# Tuning a nanobody against a 3-dehydroquinate synthase domain

A glycine at the very end of the target chain marked this binding site, sitting beside a stretch of helical surface and a short loop. The target was a 3-dehydroquinate synthase C-terminal domain-containing protein from an Omnitrophica bacterium, and the binder was a nanobody of 126 residues.

Target sequence: MTKCAEIKAEIVEKDELDNKGLRAILNFGHTIGHAVESAMDYVDISHGQAVALGMIAESILAERLNMLSSSALARILNLIISLSILPRSRDIPSCSKIISRLKYDKKATQGELRFVLPVKIGRVRIVDAPSQKIIRESLQEAIRLCTG

Starting nanobody: EVQLVESGGGLVQPGGSLRLSCAASGRIDSSYTMAWFRQAPGQEREFVAGILNKYGLILYADSVRGRFTNSRDNSKNTLYLQMNSLRAEDTAVYYCAAGKILPVRKILRPSEYDYWGQGTLVTVSS

Predicted complex (target, then binder):
């Protein structure tokens, strides 16, 4: 928990944001992180590990959507990795199971699935869910980075 | 066949600087993770710094963070280690290594690397 808050604080520092922007930054990593937690059966993964995986996946997604530069992605990933304990592959639910939980959440919110994605160091943007393909590919890559 | 050649080692006083180079063959393209390890006499080989080129991830052992800078020039297929503020405990043979490694935890592990250089000796001494 405190490690995720530290990462978000370092990403946010010195930007002037309205009240909605400040709340959005607190939710960075939570869309996929919640799906990871929701997909857990008997796997012992902490809330902070789930959110860290979510932040990695959502940062990759932002870069693939051309919202985040490759250099900014590198800085964000280096920060998350330096401050977090990443889950091991045996602890991570399958990519398919995580994706199914995102679909379930989308249905439950009447198609209102949204992501809080970084656009640069210290700034995020709320976007509607892009295609499932790019979400899946971004999540798969995040899992590959964490396995081992 | 030798795929990695280190150079730049030598004798330096405490507080001094050295720059190590590792020339990689064309078989070791930009998809390879490259890293520096070091081994002092009687010690196990330990991770110093590594680059996962795909995402620009640069990792450092805690003992060198802030003093060493790891970089890679893909046009010259060369890995560099700029070592500043050198200390006696940095004395070791420094090895360059390359492997197709994506998981962050595996970057620290010597067993994950397919290619190794012969090493270059760094001695930090008055």
């Amino acid at each position: 928990m405190t490690k995720c808050a530290e990462i978000k604080a370092e990403i946010v520092e010195k930007d002037e944001l309205d009240n909605k922007g400040l709340r959005a930054i607190l939710n960075f990593g939570h869309t996929i992180g919640h799906a990871v937690e929701s997909a857990m059966d008997y796997v012992d993964i902490s809330h902070g590990q789930a959110v860290a995986l979510g932040m990695i996946a959502e940062s990759i997604l932002a870069e693939r959507l051309n919202m985040l530069s490759s250099s900014a992605l590198a800085r964000i990933l280096n920060l998350i990795i330096s401050l977090s304990i990443l889950p091991r592959s045996r602890d991570i639910p399958s990519c398919s199971k995580i994706i199914s939980r995102l679909k379930y959440d989308k249905k439950a919110t009447q198609g209102e699935l949204r992501f809080v994605l970084p656009v640069k160091i210290g700034r995020v943007r709320i976007v509607d869910a892009p295609s499932q393909k790019i979400i899946r590919e971004s999540l798969q890559e995040a899992i590959r980075l964490c396995t081992g | 066949e030798v795929q990695l050649v280190e150079s730049g080692g030598g004798l330096v006083q405490p507080g001094g600087s050295l720059r190590l180079s590792c020339a990689a063959s064309g078989r070791i393209d930009s998809s390879y993770t490259m890293a520096w390890f070091r081994q002092a006499p009687g010690q196990e080989r330990e991770f110093v710094a590594g680059i996962l080129n795909k995402y620009g991830l640069i990792l450092y052992a805690d003992s060198v963070r802030g003093r060493f800078t790891n970089s890679r020039d893909n046009s010259k297929n060369t890995l560099y280690l700029q070592m500043n503020s050198l200390r006696a405990e940095d004395t070791a043979v420094y090895y360059c290594a390359a492997g197709k490694i994506l998981p962050v935890r595996k970057i620290l592990r010597p067993s994950e690397y397919d290619y190794w250089g012969q090493g270059t000796l760094v001695t930090v001494s008055s």

Residues were numbered sequentially along each chain, without an antibody numbering scheme. A script chose each round's substitutions and applied them to the best design so far, against which the result was judged. Binding was never measured, and all structures and outcomes were computed predictions.

## Round 1: Position 106

Changing K to G at position 106, in the nanobody's CDR3 loop, weakened the modelled interaction. The lysine had rested against the target's last residue, G148, and without it the nanobody could not be placed reliably. Lost contact or a looser loop may have been responsible. Lysine stayed.

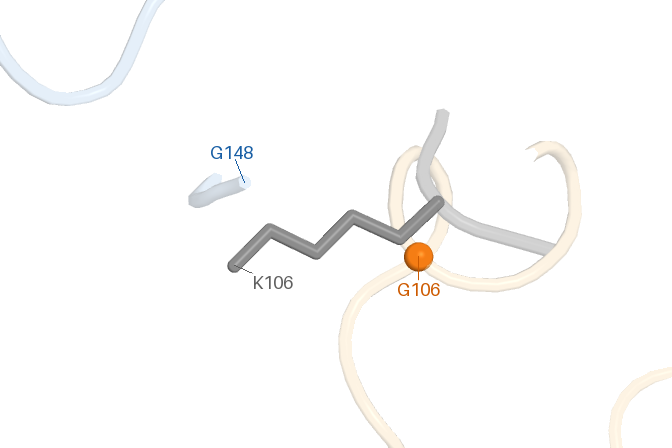
K to G at position 106 beside target G148, with the old side chain in gray, the new in orange and the target in blue. In every panel, a dashed line is a polar contact in that particular model; some don't hold up in repeat predictions, and the text doesn't count them.

## Round 2: Position 103

With P to G at position 103 in CDR3, the modelled interaction became much stronger. Proline had leaned on target T147, whereas glycine only grazed target R144, L145 and G148.

The new contacts appeared elsewhere: binder Y55 reached target I60, binder L57 met target L145, and binder V104 met target C146. Meanwhile, binder L102 eased away from target R144 and L145, and binder R109 lost its hydrogen bond to the target's G148 backbone. Removing the rigid proline ring probably let the neighbouring side chains settle differently. The glycine was carried forward.

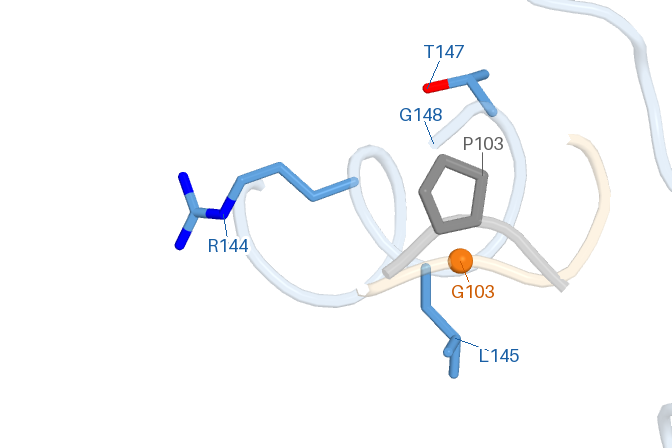
P to G at position 103, with target R144, L145, T147 and G148.

## Round 3: Position 55

Substituting Y to I at position 55, in CDR2, gave a weaker modelled interaction. Tyrosine had nestled among target I60, L73, L77, E141 and L145, and hydrogen-bonded to E141. Isoleucine made only glancing contacts. It was hydrophobic too, but apparently too short for this patch, and it had no hydroxyl to offer. Tyrosine was retained.

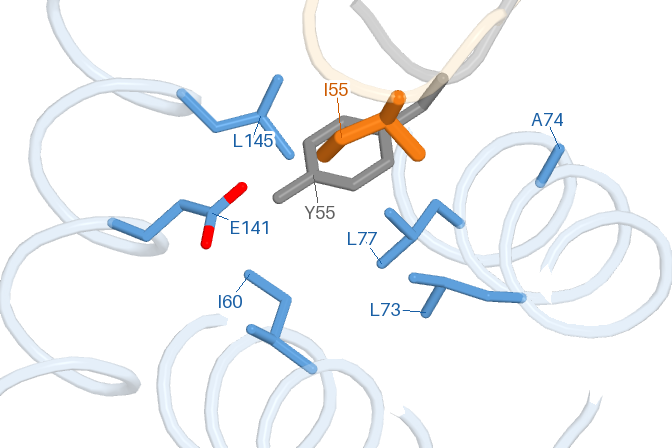
Y to I at position 55, with target I60, L73, A74, L77, E141 and L145.

## Round 4: Position 103

G to S at position 103 weakened the modelled interaction. Serine added hydrogen bonds to the backbone of target T147 and G148, but binder V104 lost its bond to target G148, and binder R105 lost its bond to target C146. The new bonds seemed to come at the neighbours' expense, and glycine stayed.

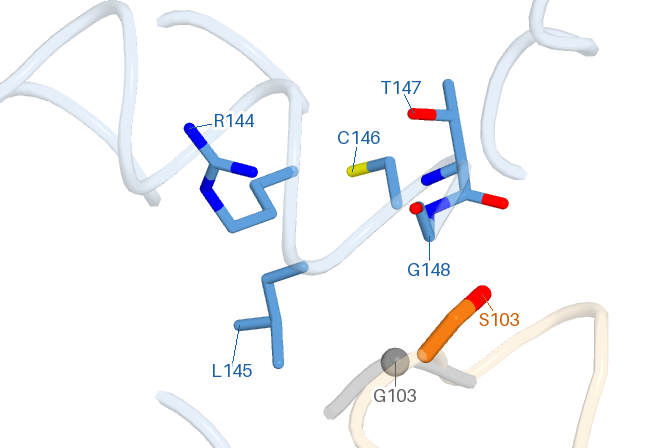
G to S at position 103, beside target residues R144 through G148.

## Round 5: Positions 55 and 57

Together, Y to G at position 55 and L to I at position 57 made the modelled interaction far weaker. The pair removed the tyrosine ring and reshaped a CDR2 side chain that had lain against target L77, N78, I81 and L145. No dependable arrangement of the complex emerged. Their separate effects could not be distinguished, and both were dropped.

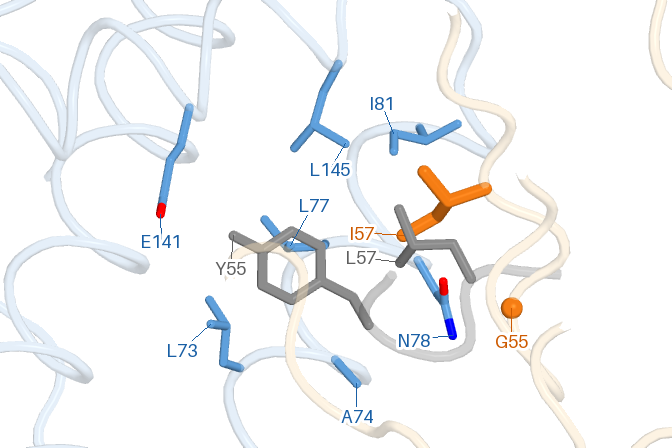
Y to G at position 55 and L to I at position 57, with target residues including L77, N78, E141 and L145.

## Round 6: Position 103

After G to Y at position 103, the modelled interaction weakened sharply. Glycine had sat close to the target's final residues, and with tyrosine the nanobody's placement became uncertain. There may have been too little room for a ring, or the loop may have needed glycine's flexibility. Glycine remained.

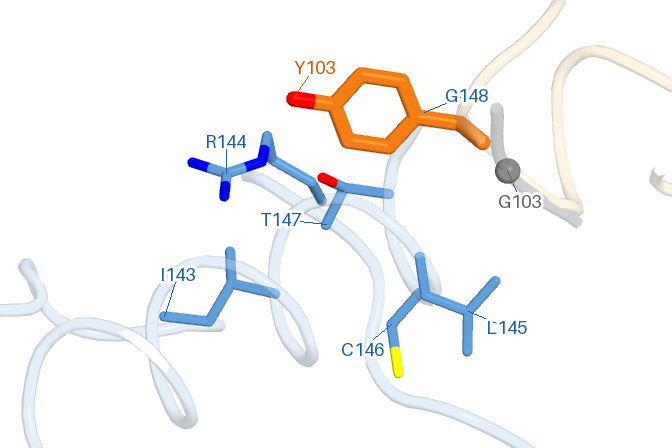
G to Y at position 103, overlaid on the earlier design's pose beside target I143 through G148.

## Round 7: Positions 105 and 106

Combining R to D at position 105 with K to G at position 106 left the modelled interaction much weaker. The CDR3 arginine had hydrogen-bonded to the backbone of target L86, P87 and C146, while the lysine lay against target G148. The variant had no clear binding position and was discarded. Short, acidic aspartate could not donate hydrogen bonds as arginine did, but losing the lysine may also have contributed.

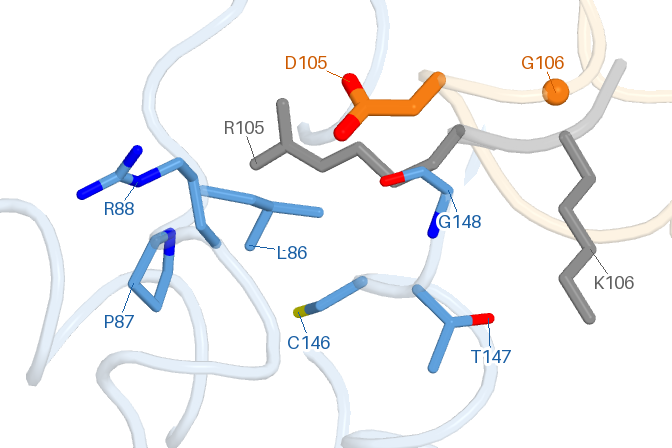
R to D at position 105 and K to G at position 106, with target L86 through R88 and C146 through G148.

## Round 8: Position 103

G to N at position 103 produced a weaker modelled interaction. Asparagine hydrogen-bonded to the backbone of target R144, L145 and T147. However, binder V104 lost its contact with target C146 and its bond to target G148, and binder Y55 lost target I60. As with serine, extra local contacts apparently disturbed the wider fit, so glycine was kept.

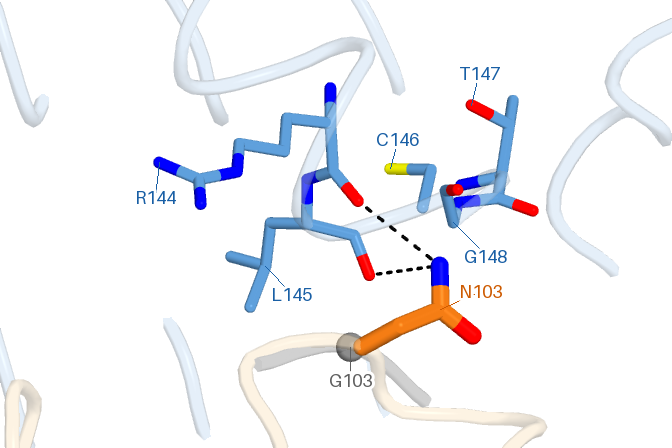
G to N at position 103, with target R144 through G148.

## Round 9: Positions 54 and 102

Pairing K to T at position 54 with L to F at position 102 strengthened the modelled interaction. In CDR2, threonine gave up the lysine's salt bridge to target E141. In CDR3, phenylalanine settled against target R144, which leucine had only brushed.

A flat ring can lie well along an arginine side chain, which may explain the gain, although neither substitution was tested alone. Both entered the best design so far.

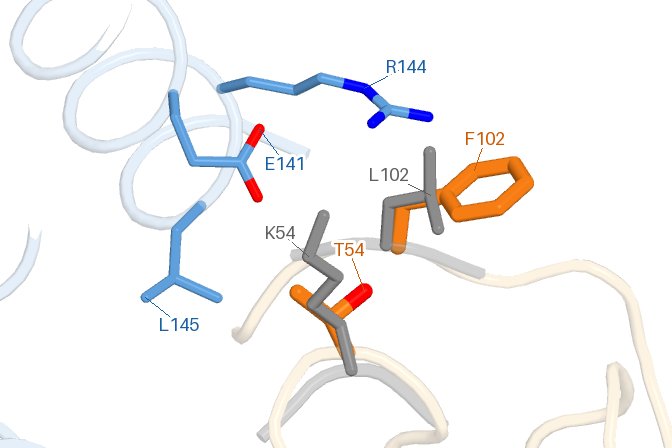
K to T at position 54 and L to F at position 102, with target E141, R144 and L145.

## Round 10: Position 57

L to H at position 57 greatly weakened the modelled interaction. Leucine had covered target A74, L77, N78 and L145, a mostly nonpolar surface, and the histidine variant could not be positioned with confidence. A polar ring was probably a poor match in both shape and chemistry. Leucine stayed.

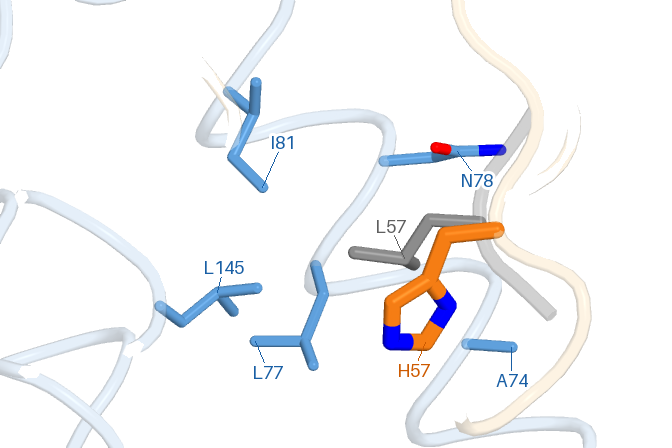
L to H at position 57, overlaid on the earlier design's pose with target A74, L77, N78, I81 and L145.

## Round 11: Positions 102 and 103

With F to Y at position 102 and G to P at position 103, the modelled interaction became far weaker. Tyrosine still lay against target R144, and proline contacted target T147 and G148. Yet binder V104 lost target C146, while binder R105 lost target T147 and its backbone bond with target G148. Round 2 made proline the likelier cause, though the added hydroxyl could not be ruled out. Neither was kept.

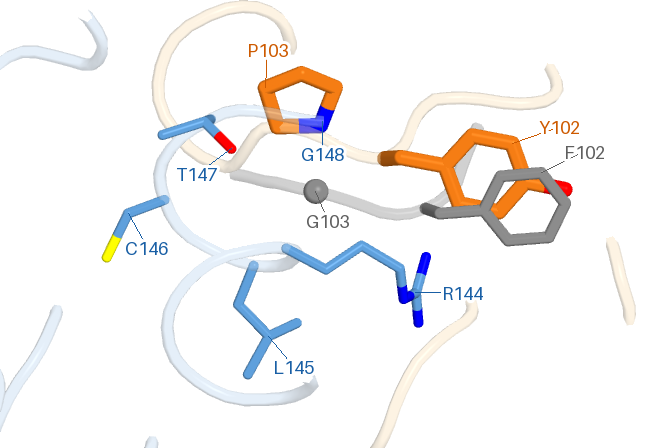
F to Y at position 102 and G to P at position 103, with target R144 through G148.

## Round 12: Position 111

S to E at position 111 left the modelled interaction essentially unchanged. Neither residue at this CDR3 position made lasting contact with the target, which probably explained why the added charge mattered so little. Serine was retained.

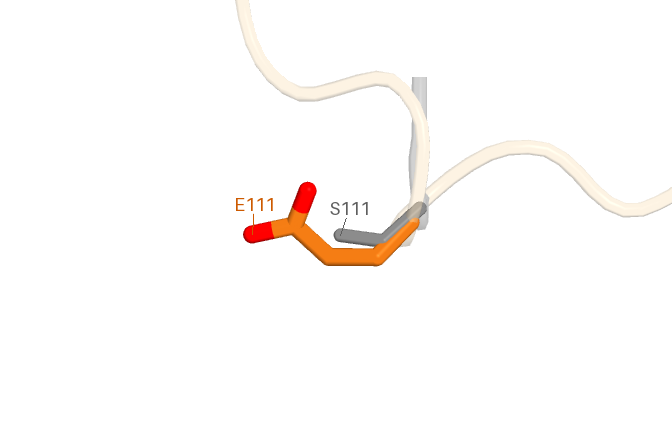
S to E at position 111, with no target residue near enough to draw.

## Round 13: Positions 105 and 106

R to E at position 105, along with K to G at position 106, weakened the modelled interaction. Glutamate hydrogen-bonded to target S89 in place of arginine's bonds to target L86, P87 and C146. Both positions kept their backbone bonds with target G148, but the lysine's packing disappeared, and binder V104 no longer nestled against target L145. The new bonds apparently did not cover these losses, and the pair was dropped.

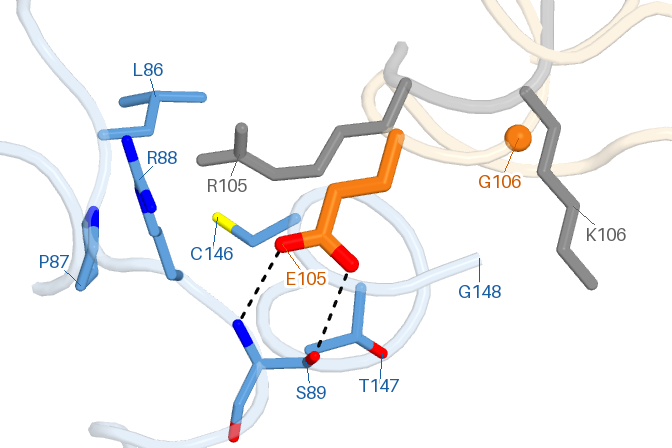
R to E at position 105 and K to G at position 106, with target L86 through S89 and C146 through G148.

## Round 14: Position 103

G to S at position 103, now tried alongside binder T54 and F102, again made the modelled interaction weaker. Serine bonded to the backbone of target T147, while binder V104 and R105 lost the same contacts as in round 11. This suggested that even a small side chain displaced the loop. Glycine stayed.

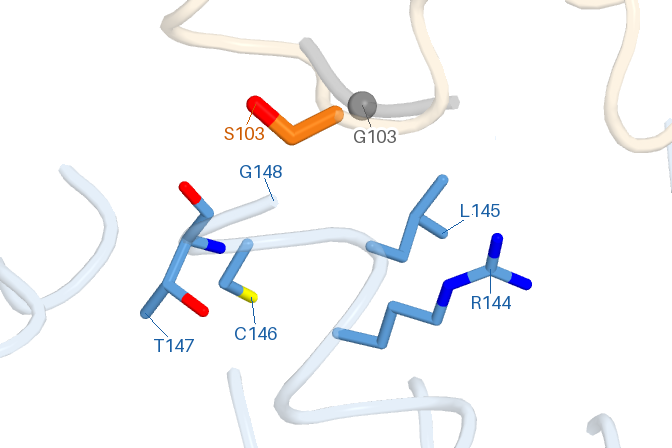
G to S at position 103, next to target R144 through G148.

## Round 15: Positions 55 and 105

Y to K at position 55 plus R to N at position 105 gave a much weaker modelled interaction. The first put a charge where tyrosine had met hydrophobic target residues, and the second shortened the side chain that had bridged the target's loop and last helix. Either could have caused the loss of a reliable pose, and both were discarded.

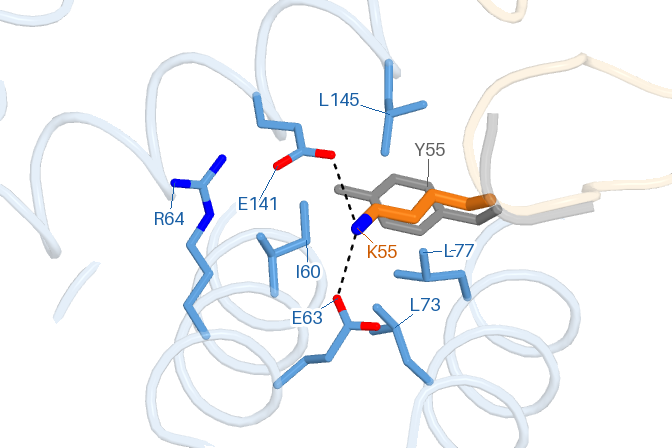
Y to K at position 55, with target residues including I60, L73, L77, E141 and L145.

## Round 16: Position 53

After N to L at position 53 in CDR2, the modelled interaction held about level. Neither side chain consistently touched the target. Elsewhere, binder G56 gained a backbone hydrogen bond to target N78, while binder Y55 lost target I60. Asparagine was kept.

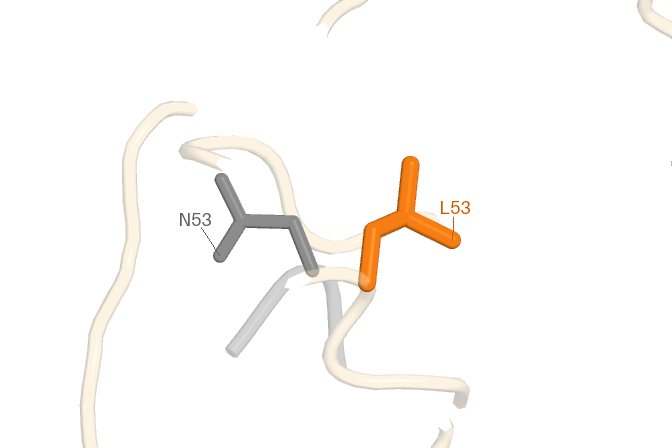
N to L at position 53, with no target residue close enough to show.

## What this target wants from a binder

The best design overall came from round 9 and carried K to T at position 54, L to F at position 102 and P to G at position 103. Its modelled interaction was much stronger than the starting design's, although the interface was predicted with only moderate confidence.

Final nanobody: EVQLVESGGGLVQPGGSLRLSCAASGRIDSSYTMAWFRQAPGQEREFVAGILNTYGLILYADSVRGRFTNSRDNSKNTLYLQMNSLRAEDTAVYYCAAGKIFGVRKILRPSEYDYWGQGTLVTVSS

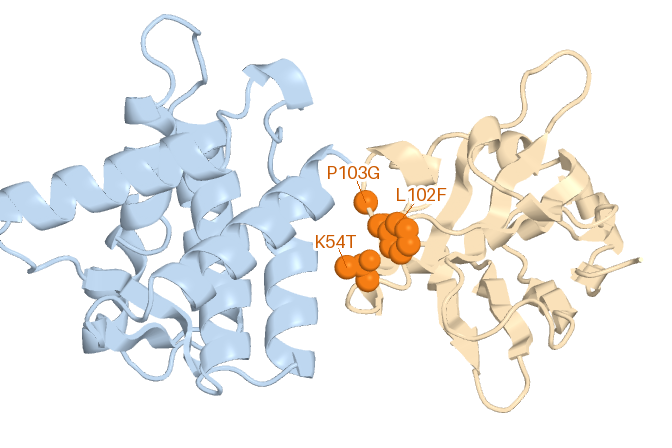
The final complex, with the target in pale blue, the binder in pale orange and the side chains that differ from the start as orange spheres.

In the binder's CDR2, the predictions favored tyrosine at 55, spanning a hydrophobic patch and bonding to target E141, and leucine at 57 against target L77 and L145. Binder I58 added a backbone hydrogen bond to target N78.

In CDR3, they favored glycine at 103, followed by residues that gripped the end of the target chain. Binder V104, never varied, supplied a compact hydrophobic side chain against target I81, L145 and C146. Binder R105, changed only in pairs, offered a long hydrogen-bond donor to the target's backbone, and binder K106 lay against target G148. Phenylalanine at 102, against target R144, was favored together with threonine at 54.

The predictions argued against shrinking the binder's Y55, putting a polar ring at 57, stripping the side chain from 106 with or without an acid at 105, and replacing glycine at 103, even with residues that made more contacts of their own.